# Side-chain changes in a minibinder against ribosomal RNA small subunit methyltransferase G

The starting design is an 89-residue minibinder that lays three helices against ribosomal RNA small subunit methyltransferase G from Betaproteobacteria.

Target sequence: MSQDVLTSGLRALGLQLSDEQVSLLLDYLALLQKWNKVYNLTAVRDPAEMMTYHLLDSLAAIGPLLRQTGGQPVKLLDVGSGGGLPGVVIAITCPQIDVTCVDTVGKKAAFIQQAAAALKLPNLRGVHARVESLRAEEGAGFDVVCSRAFASLVDFTAWSSPALKPGAVWMAMKGKHPSEEIAALPASVAVFHVEQLVVPGLDAERCIVWLRPSPSV

Starting sequence: MSGFTPREREILEDFIEFSRAFVIDFRREVRSGFFARPLGLTMEEFKEHFRNLYRDAARQFIEELAGEMSPELRERLRRLIEEYLRQMQ

Folding the sequences together gives this model.
Amino acid sequence: MSQDVLTSGLRALGLQLSDEQVSLLLDYLALLQKWNKVYNLTAVRDPAEMMTYHLLDSLAAIGPLLRQTGGQPVKLLDVGSGGGLPGVVIAITCPQIDVTCVDTVGKKAAFIQQAAAALKLPNLRGVHARVESLRAEEGAGFDVVCSRAFASLVDFTAWSSPALKPGAVWMAMKGKHPSEEIAALPASVAVFHVEQLVVPGLDAERCIVWLRPSPSV
Amino acid sequence: MSGFTPREREILEDFIEFSRAFVIDFRREVRSGFFARPLGLTMEEFKEHFRNLYRDAARQFIEELAGEMSPELRERLRRLIEEYLRQMQ
């Protein structure tokens, strides 16, 4: 049942994953369900809703992410990932992407460390920190900084700006097109693309807002 | 496992699985050395940061499930925390 829903969703998204990657995605959901009982990592407890609201929702961003990065090895920061979304899904589907999930809530960062070992994902790590504490000095930063339901675009970009490498971008996963938040952005932050997403099995609006630092001109 | 209920054995097994994951991740991150750099930490500061993350999460595991554990299991898990911390040096 769950595997059939996942494989149908992957087909609808145009994603060709190996059998190993499909198995890891199902293992991730099982791990999330198991540890949610201990740590209350997400309010979504129904397995069918975890499949749509969490897994397929995050999978819908993979195609856009790969187009933006050209499929190249990059370092990605997932801010406020909670139970690891989209960060763990990215780590499973894109082994060339080095994923760091940062969260101010220790138990959420600890769950990511659990997932990294349990799923054998050497390209995944969890960090208990404020995003404002991360710096890009001497190659330490990130090429993509993403979030899902973390904060307003203004706060997200302001707090995570020190973590960006030169040439890096923000990937903000939003529901509705966030016109008011975009209008509120400072001149130092430019939106260069807004991409609508269709999430299989989910009748809700989803989009990605792509942003970059704007040179002072 | 002598004297533990089936539920308590499950809790013990889950705690061990949880803790072993941290040791695996600790060794990987120490070998790589690269995560400490975004935080501006020395390797020793990073190790302590990682140990604190484990310690706090492991204590919370015990607190969240305390109502399902005998005092004997609770004490066994506390001792395990110290044993796993010694593996993160």
């Amino acid at each position: 049942m769950s595997q059939d829903v996942l494989t149908s969703g992957l087909r609808a998204l145009g994603l060709q994953l190996s059998d190993e990657q499909v198995s890891l995605l199902l293992d991730y959901l099982a791990l999330l369900q198991k540890w949610n009982k201990v740590y209350n990592l997400t309010a979504v407890r129904d397995p069918a809703e975890m499949m749509t609201y969490h897994l397929l929702d995050s999978l819908a961003a993979i195609g856009p992410l790969l187009r933006q990065t050209g499929g190249q090895p990059v370092k990605l920061l997932d801010v406020g990932s909670g139970g690891g979304l989209p960060g763990v899904v990215i780590a499973i589907t894109c082994p060339q992407i080095d994923v760091t999930c940062v969260d101010t809530v220790g138990k959420k960062a600890a769950f990511i460390q659990q997932a990294a070992a349990a799923l054998k994902l050497p390209n995944l790590r969890g960090v208990h920190a404020r995003v404002e504490s991360l710096r890009a000095e001497e190659g330490a930063g990130f090429d993509v900084v993403c979030s899902r339901a973390f904060a307003s675009l203004v706060d997200f970009t302001a707090w995570s700006s020190p973590a960006l490498k030169p040439g890096a971008v923000w990937m903000a996963m939003k529901g509705k097109h966030p016109s008011e938040e975009i209008a509120a952005l400072p001149a130092s932050v430019a939106v260069f693309h807004v991409e609508q997403l269709v999430v299989p099995g989910l009748d809700a609006e989803r989009c990605i807002v792509w942003l970059r630092p704007s040179p002072s001109v | 496992m002598s004297g533990f209920t089936p539920r308590e054995r499950e809790i013990l097994e889950d705690f061990i699985e949880f803790s072993r994951a941290f040791v695996i991740d600790f060794r990987r991150e120490v070998r790589s050395g690269f995560f400490a750099r975004p935080l501006g930490l020395t390797m020793e500061e990073f190790k302590e940061h990682f140990r604190n993350l484990y310690r706090d999460a492991a204590r919370q595991f015990i607190e969240e499930l305390a109502g399902e554990m005998s005092p004997e299991l609770r004490e066994r898990l506390r001792r395990l925390i110290e044993e796993y911390l010694r593996q993160m040096q």

No binder described here has been made or assayed; all structures and binding effects are predictions.

On binder helix 1, Asp14 and Glu17 form salt bridges with target Lys34, Phe18 rests against target Trp35 and Tyr39, and Phe22 covers target Ala110 and Gln113. Further along, Arg28 hydrogen-bonds to the target backbone and Glu29 pairs with target Arg125. Helix 2 lies over the target strand bearing Val127 and a nearby loop, while helix 3 runs from target His128 to Val38. Each variant is compared with the parent sequence, meaning the best design up to that point.

## 1. Asp25→Glu and Arg28→Val

Together, Asp25→Glu and Arg28→Val are predicted to render the binder far less potent at binding the target. In the parent, Asp25 touches target Gln113, and Arg28 hydrogen-bonds to the backbone of target Leu121 and Leu124. A valine side chain cannot make those bonds, but the variant has no reliable placement, and neither change can be blamed alone.

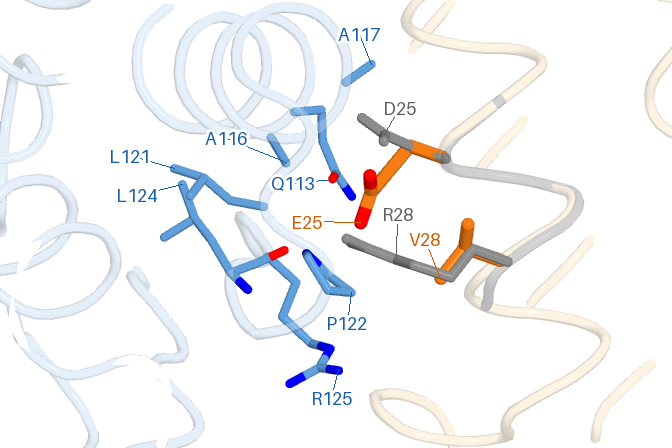
Arg28→Val and Asp25→Glu laid onto the parent's pose, with old side chains gray, new ones orange, and target residues including Gln113, Leu121 and Leu124 blue. Each close-up shows one of several predicted models, with close polar atoms joined by dashes; the text goes by what most predictions agree on, which may be fewer bonds.

## 2. Phe35→Thr

Should the binder carry Phe35→Thr, its predicted affinity will fall sharply. Phe35 lies against target Arg125 and Val127, and with threonine the binder's position becomes uncertain. In this parent, helix 2 may depend on the broad ring for its hold on the strand.

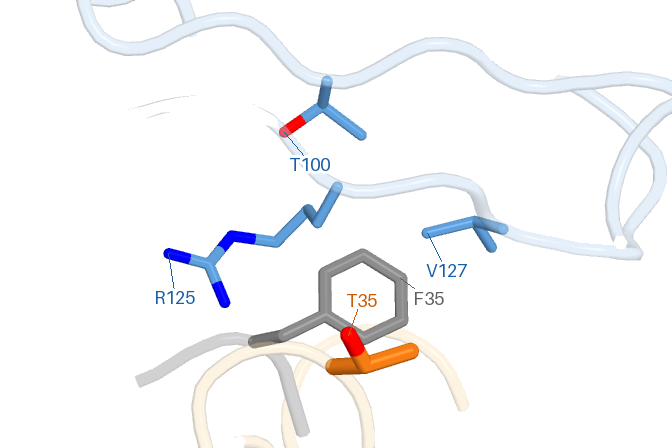
Phe35→Thr beside target Thr100, Arg125 and Val127.

## 3. Ile24→Phe and Glu64→Val

In the model, Ile24→Phe with Glu64→Val renders the binder much less sticky toward the target. The two positions still touch target Ala117 and Val38, respectively. Elsewhere, helix 3 gains some contacts, but losses include the backbone hydrogen bond from Pro38 to target Arg135 and the packing of Phe22 against target Gln113. This suggests an unfavorable shift across the interface, which either change could cause.

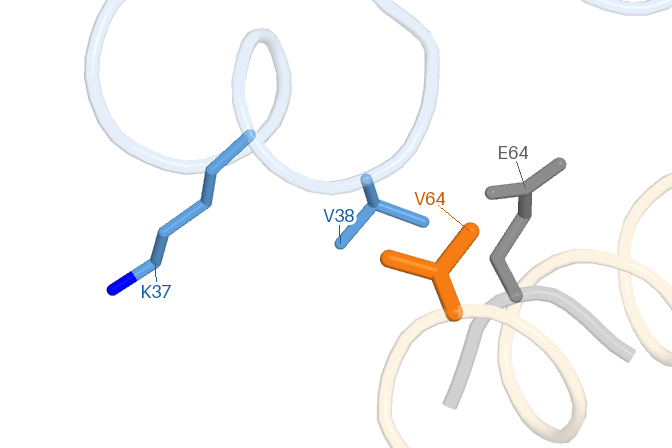
Glu64→Val beside target Lys37 and Val38.

## 4. Gln60→Met and Phe61→Asn

Gln60→Met and Phe61→Asn are expected to render the binder far less potent. In the parent, Gln60 meets target Tyr39 and Lys107, and Phe61 meets target Trp35 and Val38; the variant cannot be placed with confidence. Short, polar asparagine plausibly suits this nonpolar patch poorly, although methionine may share responsibility.

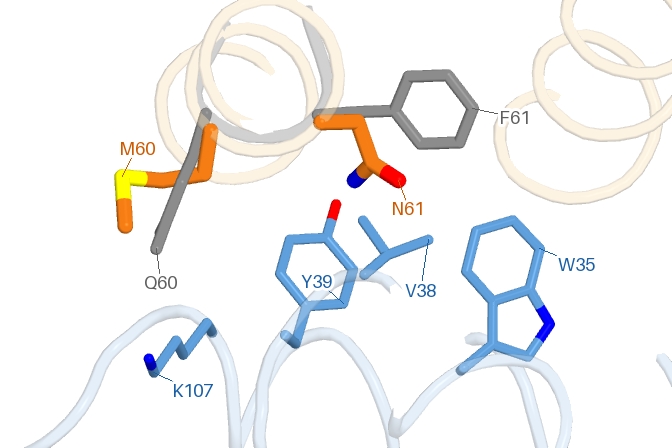
Gln60→Met and Phe61→Asn laid onto the parent's pose, near target Trp35, Val38, Tyr39 and Lys107.

## 5. Pro6→Glu and Phe22→Gln

Should the binder carry Pro6→Glu and Phe22→Gln, its computed affinity will drop steeply. No dependable bound arrangement emerges. Pro6 has no consistent target contact, whereas Phe22 covers target Ala110 and Gln113, so replacing the ring with a polar amide is the likelier cause, though it is not isolated.

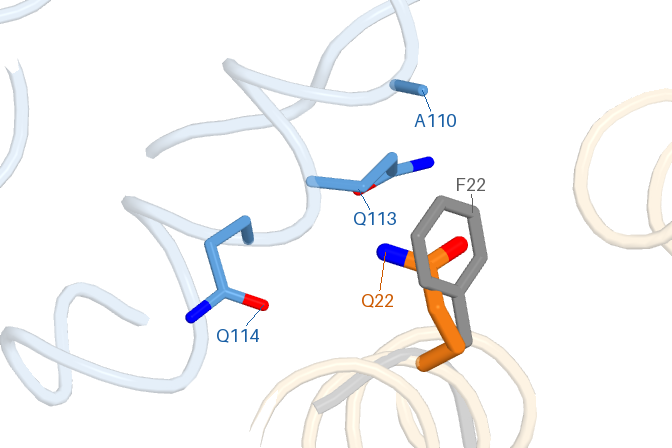
Phe22→Gln laid onto the parent's pose, near target Ala110, Gln113 and Gln114.

## 6. Phe22→Val and Leu39→Val

As modelled, Phe22→Val with Leu39→Val leaves the binder much less sticky. The parent's Phe22 reaches target Ala110 and Gln113, and its Leu39 reaches target Val127 and Leu134. Valine is also nonpolar but may be too short at either site; the variant's placement is too uncertain to tell. The starting design remains the parent sequence.

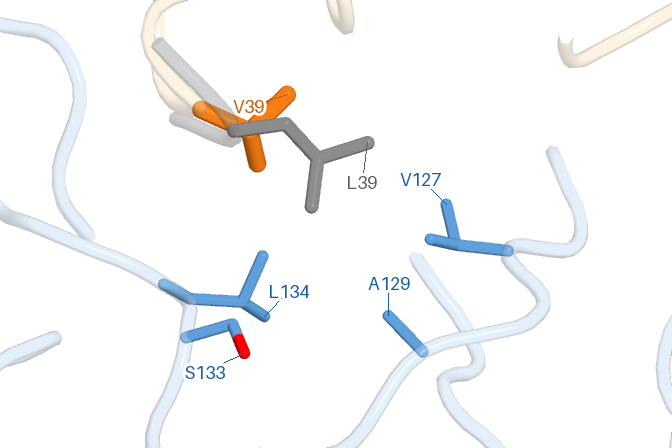
Leu39→Val laid onto the parent's pose, near target Val127, Ala129 and Leu134.

## 7. Asp25→Val and Pro38→Leu

Asp25→Val and Pro38→Leu are predicted to render the binder more potent, and both are carried forward. Val25 keeps the contact with target Gln113 while shedding a charge. Leu38 retains proline's contact with target Ala140 and backbone bond to Arg135, and also reaches target Leu134 and Phe142. Filling this nonpolar patch may outweigh packing lost elsewhere, including that of Phe35 against target Arg125, but the gain belongs to the pair.

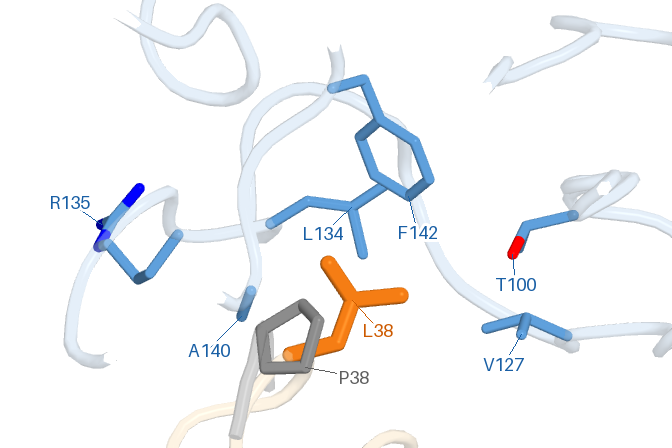
Pro38→Leu among target Leu134, Arg135, Ala140 and Phe142.

## 8. Phe35→Thr in the new parent

Should the binder now carry Phe35→Thr, its predicted affinity will rise, and the change joins the parent sequence. Phenylalanine touches target Gly126 and Val127 here, and threonine only Val127, so the contacts do not explain the gain. The same change is strongly unfavorable in variant 2, which lacks Val25 and Leu38. Perhaps Leu38 now secures helix 2 and makes the ring dispensable.

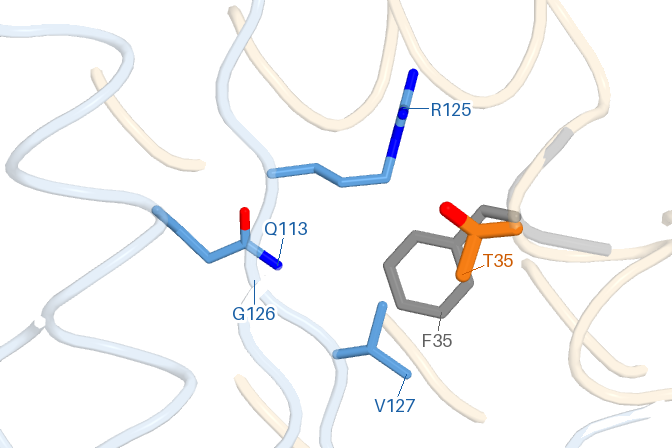
Phe35→Thr beside target Arg125, Gly126 and Val127.

## 9. Leu53→Phe and Phe61→Leu

In the model, Leu53→Phe with Phe61→Leu renders the binder about as sticky as before. Position 53 keeps target His128 and exchanges Gly106 for Ala109, Ala110 and Gln113, while position 61 keeps target Trp35 and exchanges Val38 for Tyr39. Helix 1 loses some packing, so gains and losses may cancel. Neither change is kept.

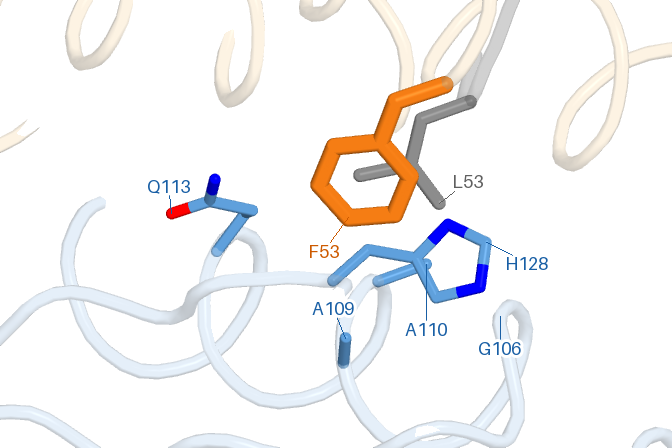
Leu53→Phe among target Gly106, Ala109, Ala110, Gln113 and His128.

## 10. Ala21→Gln

Ala21→Gln is expected to render the binder neither more nor less potent, and the parent stands. Alanine simply touches target Gln114; glutamine adds a hydrogen bond to it and extends to target Ala117 and Ala118. The cost of ordering a flexible side chain and stripping away its water may absorb the benefit.

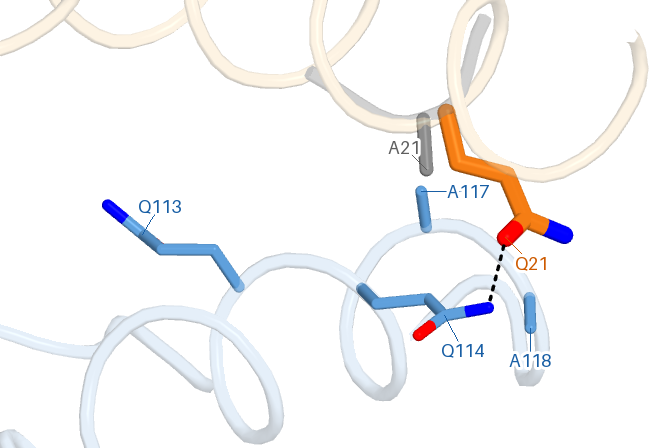
Ala21→Gln beside target Gln114, Ala117 and Ala118.

## 11. Phe34→Tyr

Should the binder carry Phe34→Tyr, its computed affinity will hold roughly steady. Either ring lies against target Lys75 and Arg125. Tyrosine gains packing and a backbone hydrogen bond at target Ala140 but gives up target Phe142, apparently an even trade. Phe34 stays.

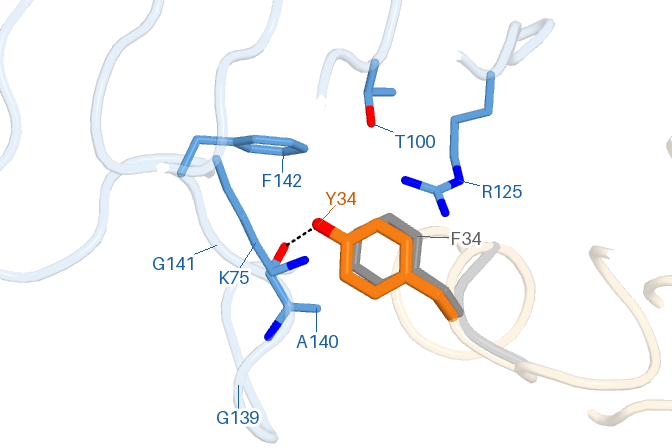
Phe34→Tyr among target Lys75, Arg125, Ala140 and Phe142.

## 12. Ile24→Met and Phe61→Tyr

As modelled, Ile24→Met with Phe61→Tyr makes the binder no more or less sticky, and neither is adopted. Methionine takes over the contact with target Ala117, and tyrosine those with target Trp35 and Val38. Both probably present much the same nonpolar surface as the residues they replace.

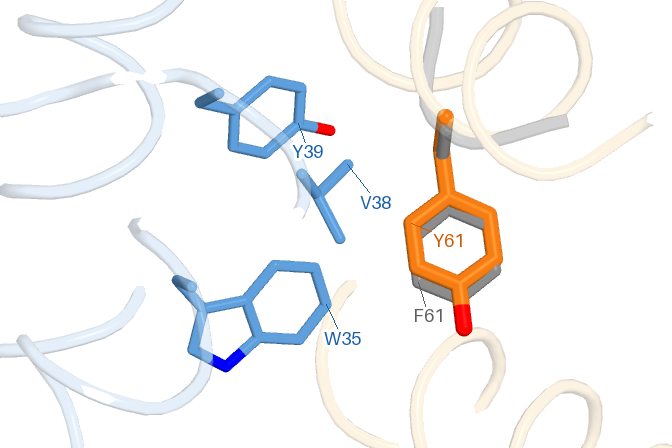
Phe61→Tyr beside target Trp35, Val38 and Tyr39.

## 13. Thr35→Glu and Ala57→Ile

Thr35→Glu and Ala57→Ile leave predicted binding potency about the same and are not retained. Position 35 still touches target Val127. Isoleucine packs against target Tyr39, Gly106, Lys107 and Ala110, but lacks alanine's backbone hydrogen bond to Tyr39, and binder Arg28 loses its bond to target Leu121. The extra packing may come at the expense of these bonds.

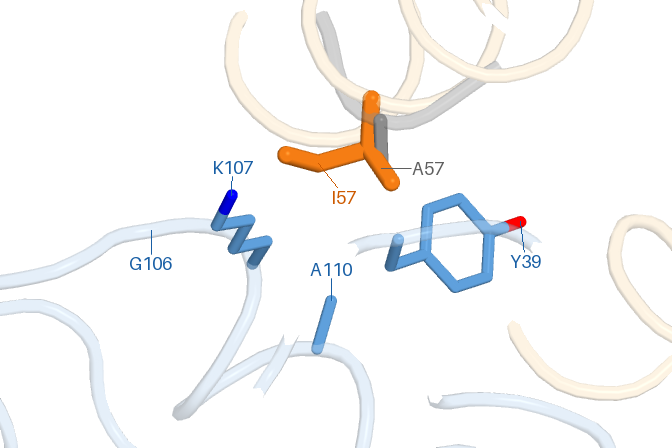
Ala57→Ile among target Tyr39, Gly106, Lys107 and Ala110.

## 14. Phe34→Ile and Phe61→Arg

Should the binder carry Phe34→Ile and Phe61→Arg, its expected affinity will hardly move, so the parent is unchanged. Ile34 keeps target Arg125 but loses Lys75 and Phe142, while Arg61 keeps target Val38 and trades Trp35 for Tyr39. Neither ring seems essential here, and arginine's long aliphatic stem may supply packing that the asparagine of variant 4 cannot.

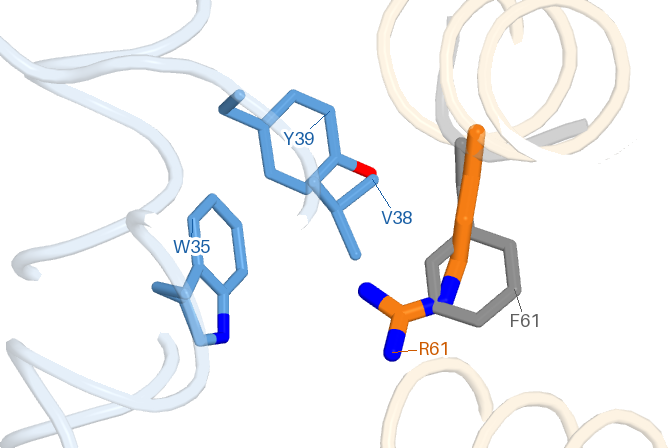
Phe61→Arg beside target Trp35, Val38 and Tyr39.

## 15. Arg37→Leu

In the model, Arg37→Leu renders the binder no more or less sticky. Arginine only grazes target Arg135, and leucine settles against target Ala140 instead. The position appears peripheral, and Arg37 remains.

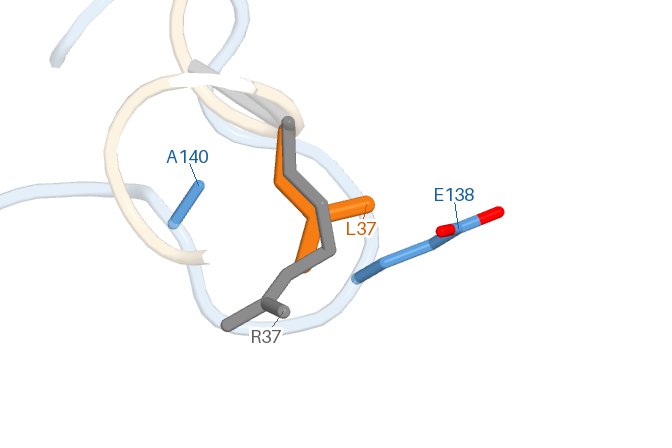
Arg37→Leu beside target Glu138 and Ala140.

## 16. Arg28→Trp and Thr35→Tyr

Arg28→Trp and Thr35→Tyr are predicted to render the binder about equally potent, and neither is carried forward. Tryptophan gives up arginine's bonds to the backbone of target Leu121 and Leu124 and leans on Ala116. Tyrosine keeps the contact with target Val127 and adds a hydrogen bond to the backbone of target His128. Arginine's bonds thus appear replaceable, possibly because the new contacts compensate.

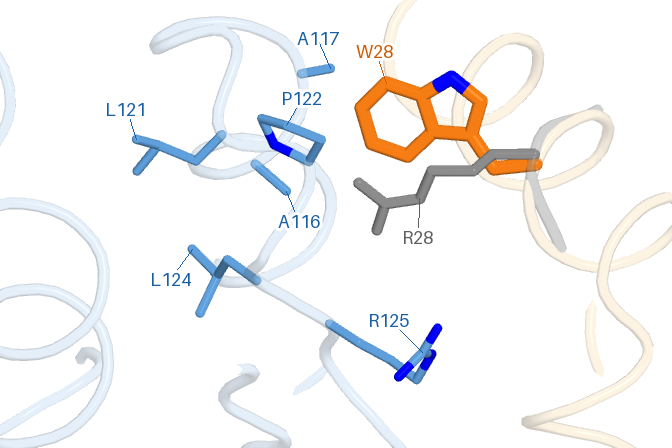
Arg28→Trp near target Ala116, Leu121 and Leu124.

## 17. Ala57→Val and Glu64→Lys

Should the binder carry Ala57→Val and Glu64→Lys, its predicted affinity will rise, and both changes are kept. Valine adds packing against target Tyr39, Lys107 and Ala110 and, unlike the isoleucine of variant 13, preserves the backbone hydrogen bond to Tyr39. Binder Phe61 now reaches that tyrosine too. Lys64 touches target Val38 as glutamate does. A snug fit for valine is a plausible explanation, but the charge reversal may also contribute.

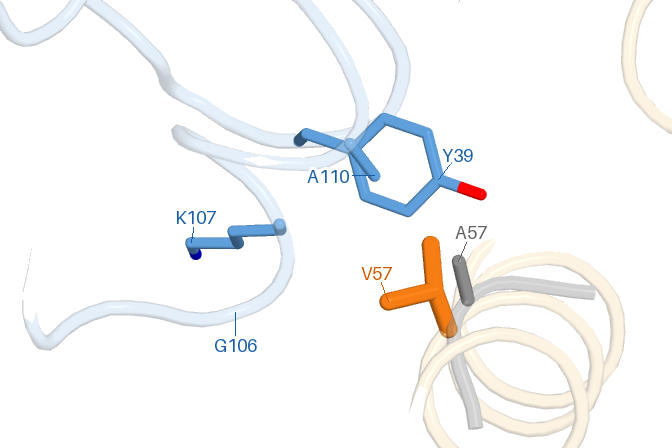
Ala57→Val among target Tyr39, Gly106, Lys107 and Ala110.

## What the predictions favor

Variant 17 is the best design overall, combining Asp25→Val, Phe35→Thr, Pro38→Leu, Ala57→Val and Glu64→Lys. Its predicted binding is far better than that of the starting design, and its interface is modelled with confidence.

Final sequence: MSGFTPREREILEDFIEFSRAFVIVFRREVRSGFTARLLGLTMEEFKEHFRNLYRDVARQFIEKLAGEMSPELRERLRRLIEEYLRQMQ

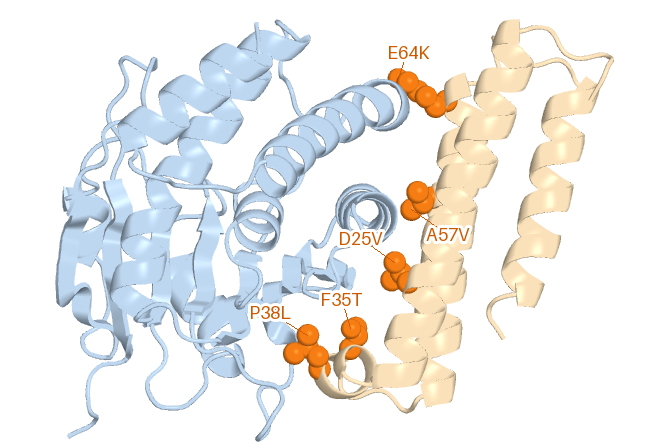
The final complex, with the target pale blue, the binder pale orange, and side chains that differ from the start as orange spheres.

The predictions favor nonpolar coverage of three target regions. Binder Phe18 and Phe61 cover the patch around target Trp35 and Tyr39. Binder Phe22, Val25, Phe50, Leu53 and Val57 line the target helix bearing Ala110 and Gln113. Binder Phe34, Leu38 and Leu39 occupy the strand and loop surface around target Val127, Leu134 and Phe142. Salt bridges to target Lys34 and Arg125 persist alongside this packing, although no variant changes the acidic residues that form them.

The favored side chains are mostly modest in size: a leucine at binder position 38 that reaches into the loop, together with valine at 25, and a valine at 57 that packs while keeping its backbone bond, together with lysine at 64. Threonine is favored at 35 once Val25 and Leu38 are present. In the combinations examined, position 61 accepts leucine, tyrosine or arginine, and added side-chain hydrogen bonds at 21 or 34 bring no clear benefit.

The predictions argue against trimming Phe35 to threonine in the starting background. They also disfavor glutamine or valine at 22, valine at 28 or 39, asparagine at 61, and Phe24 with Val64, although each of these appears only within a pair of changes to the starting design.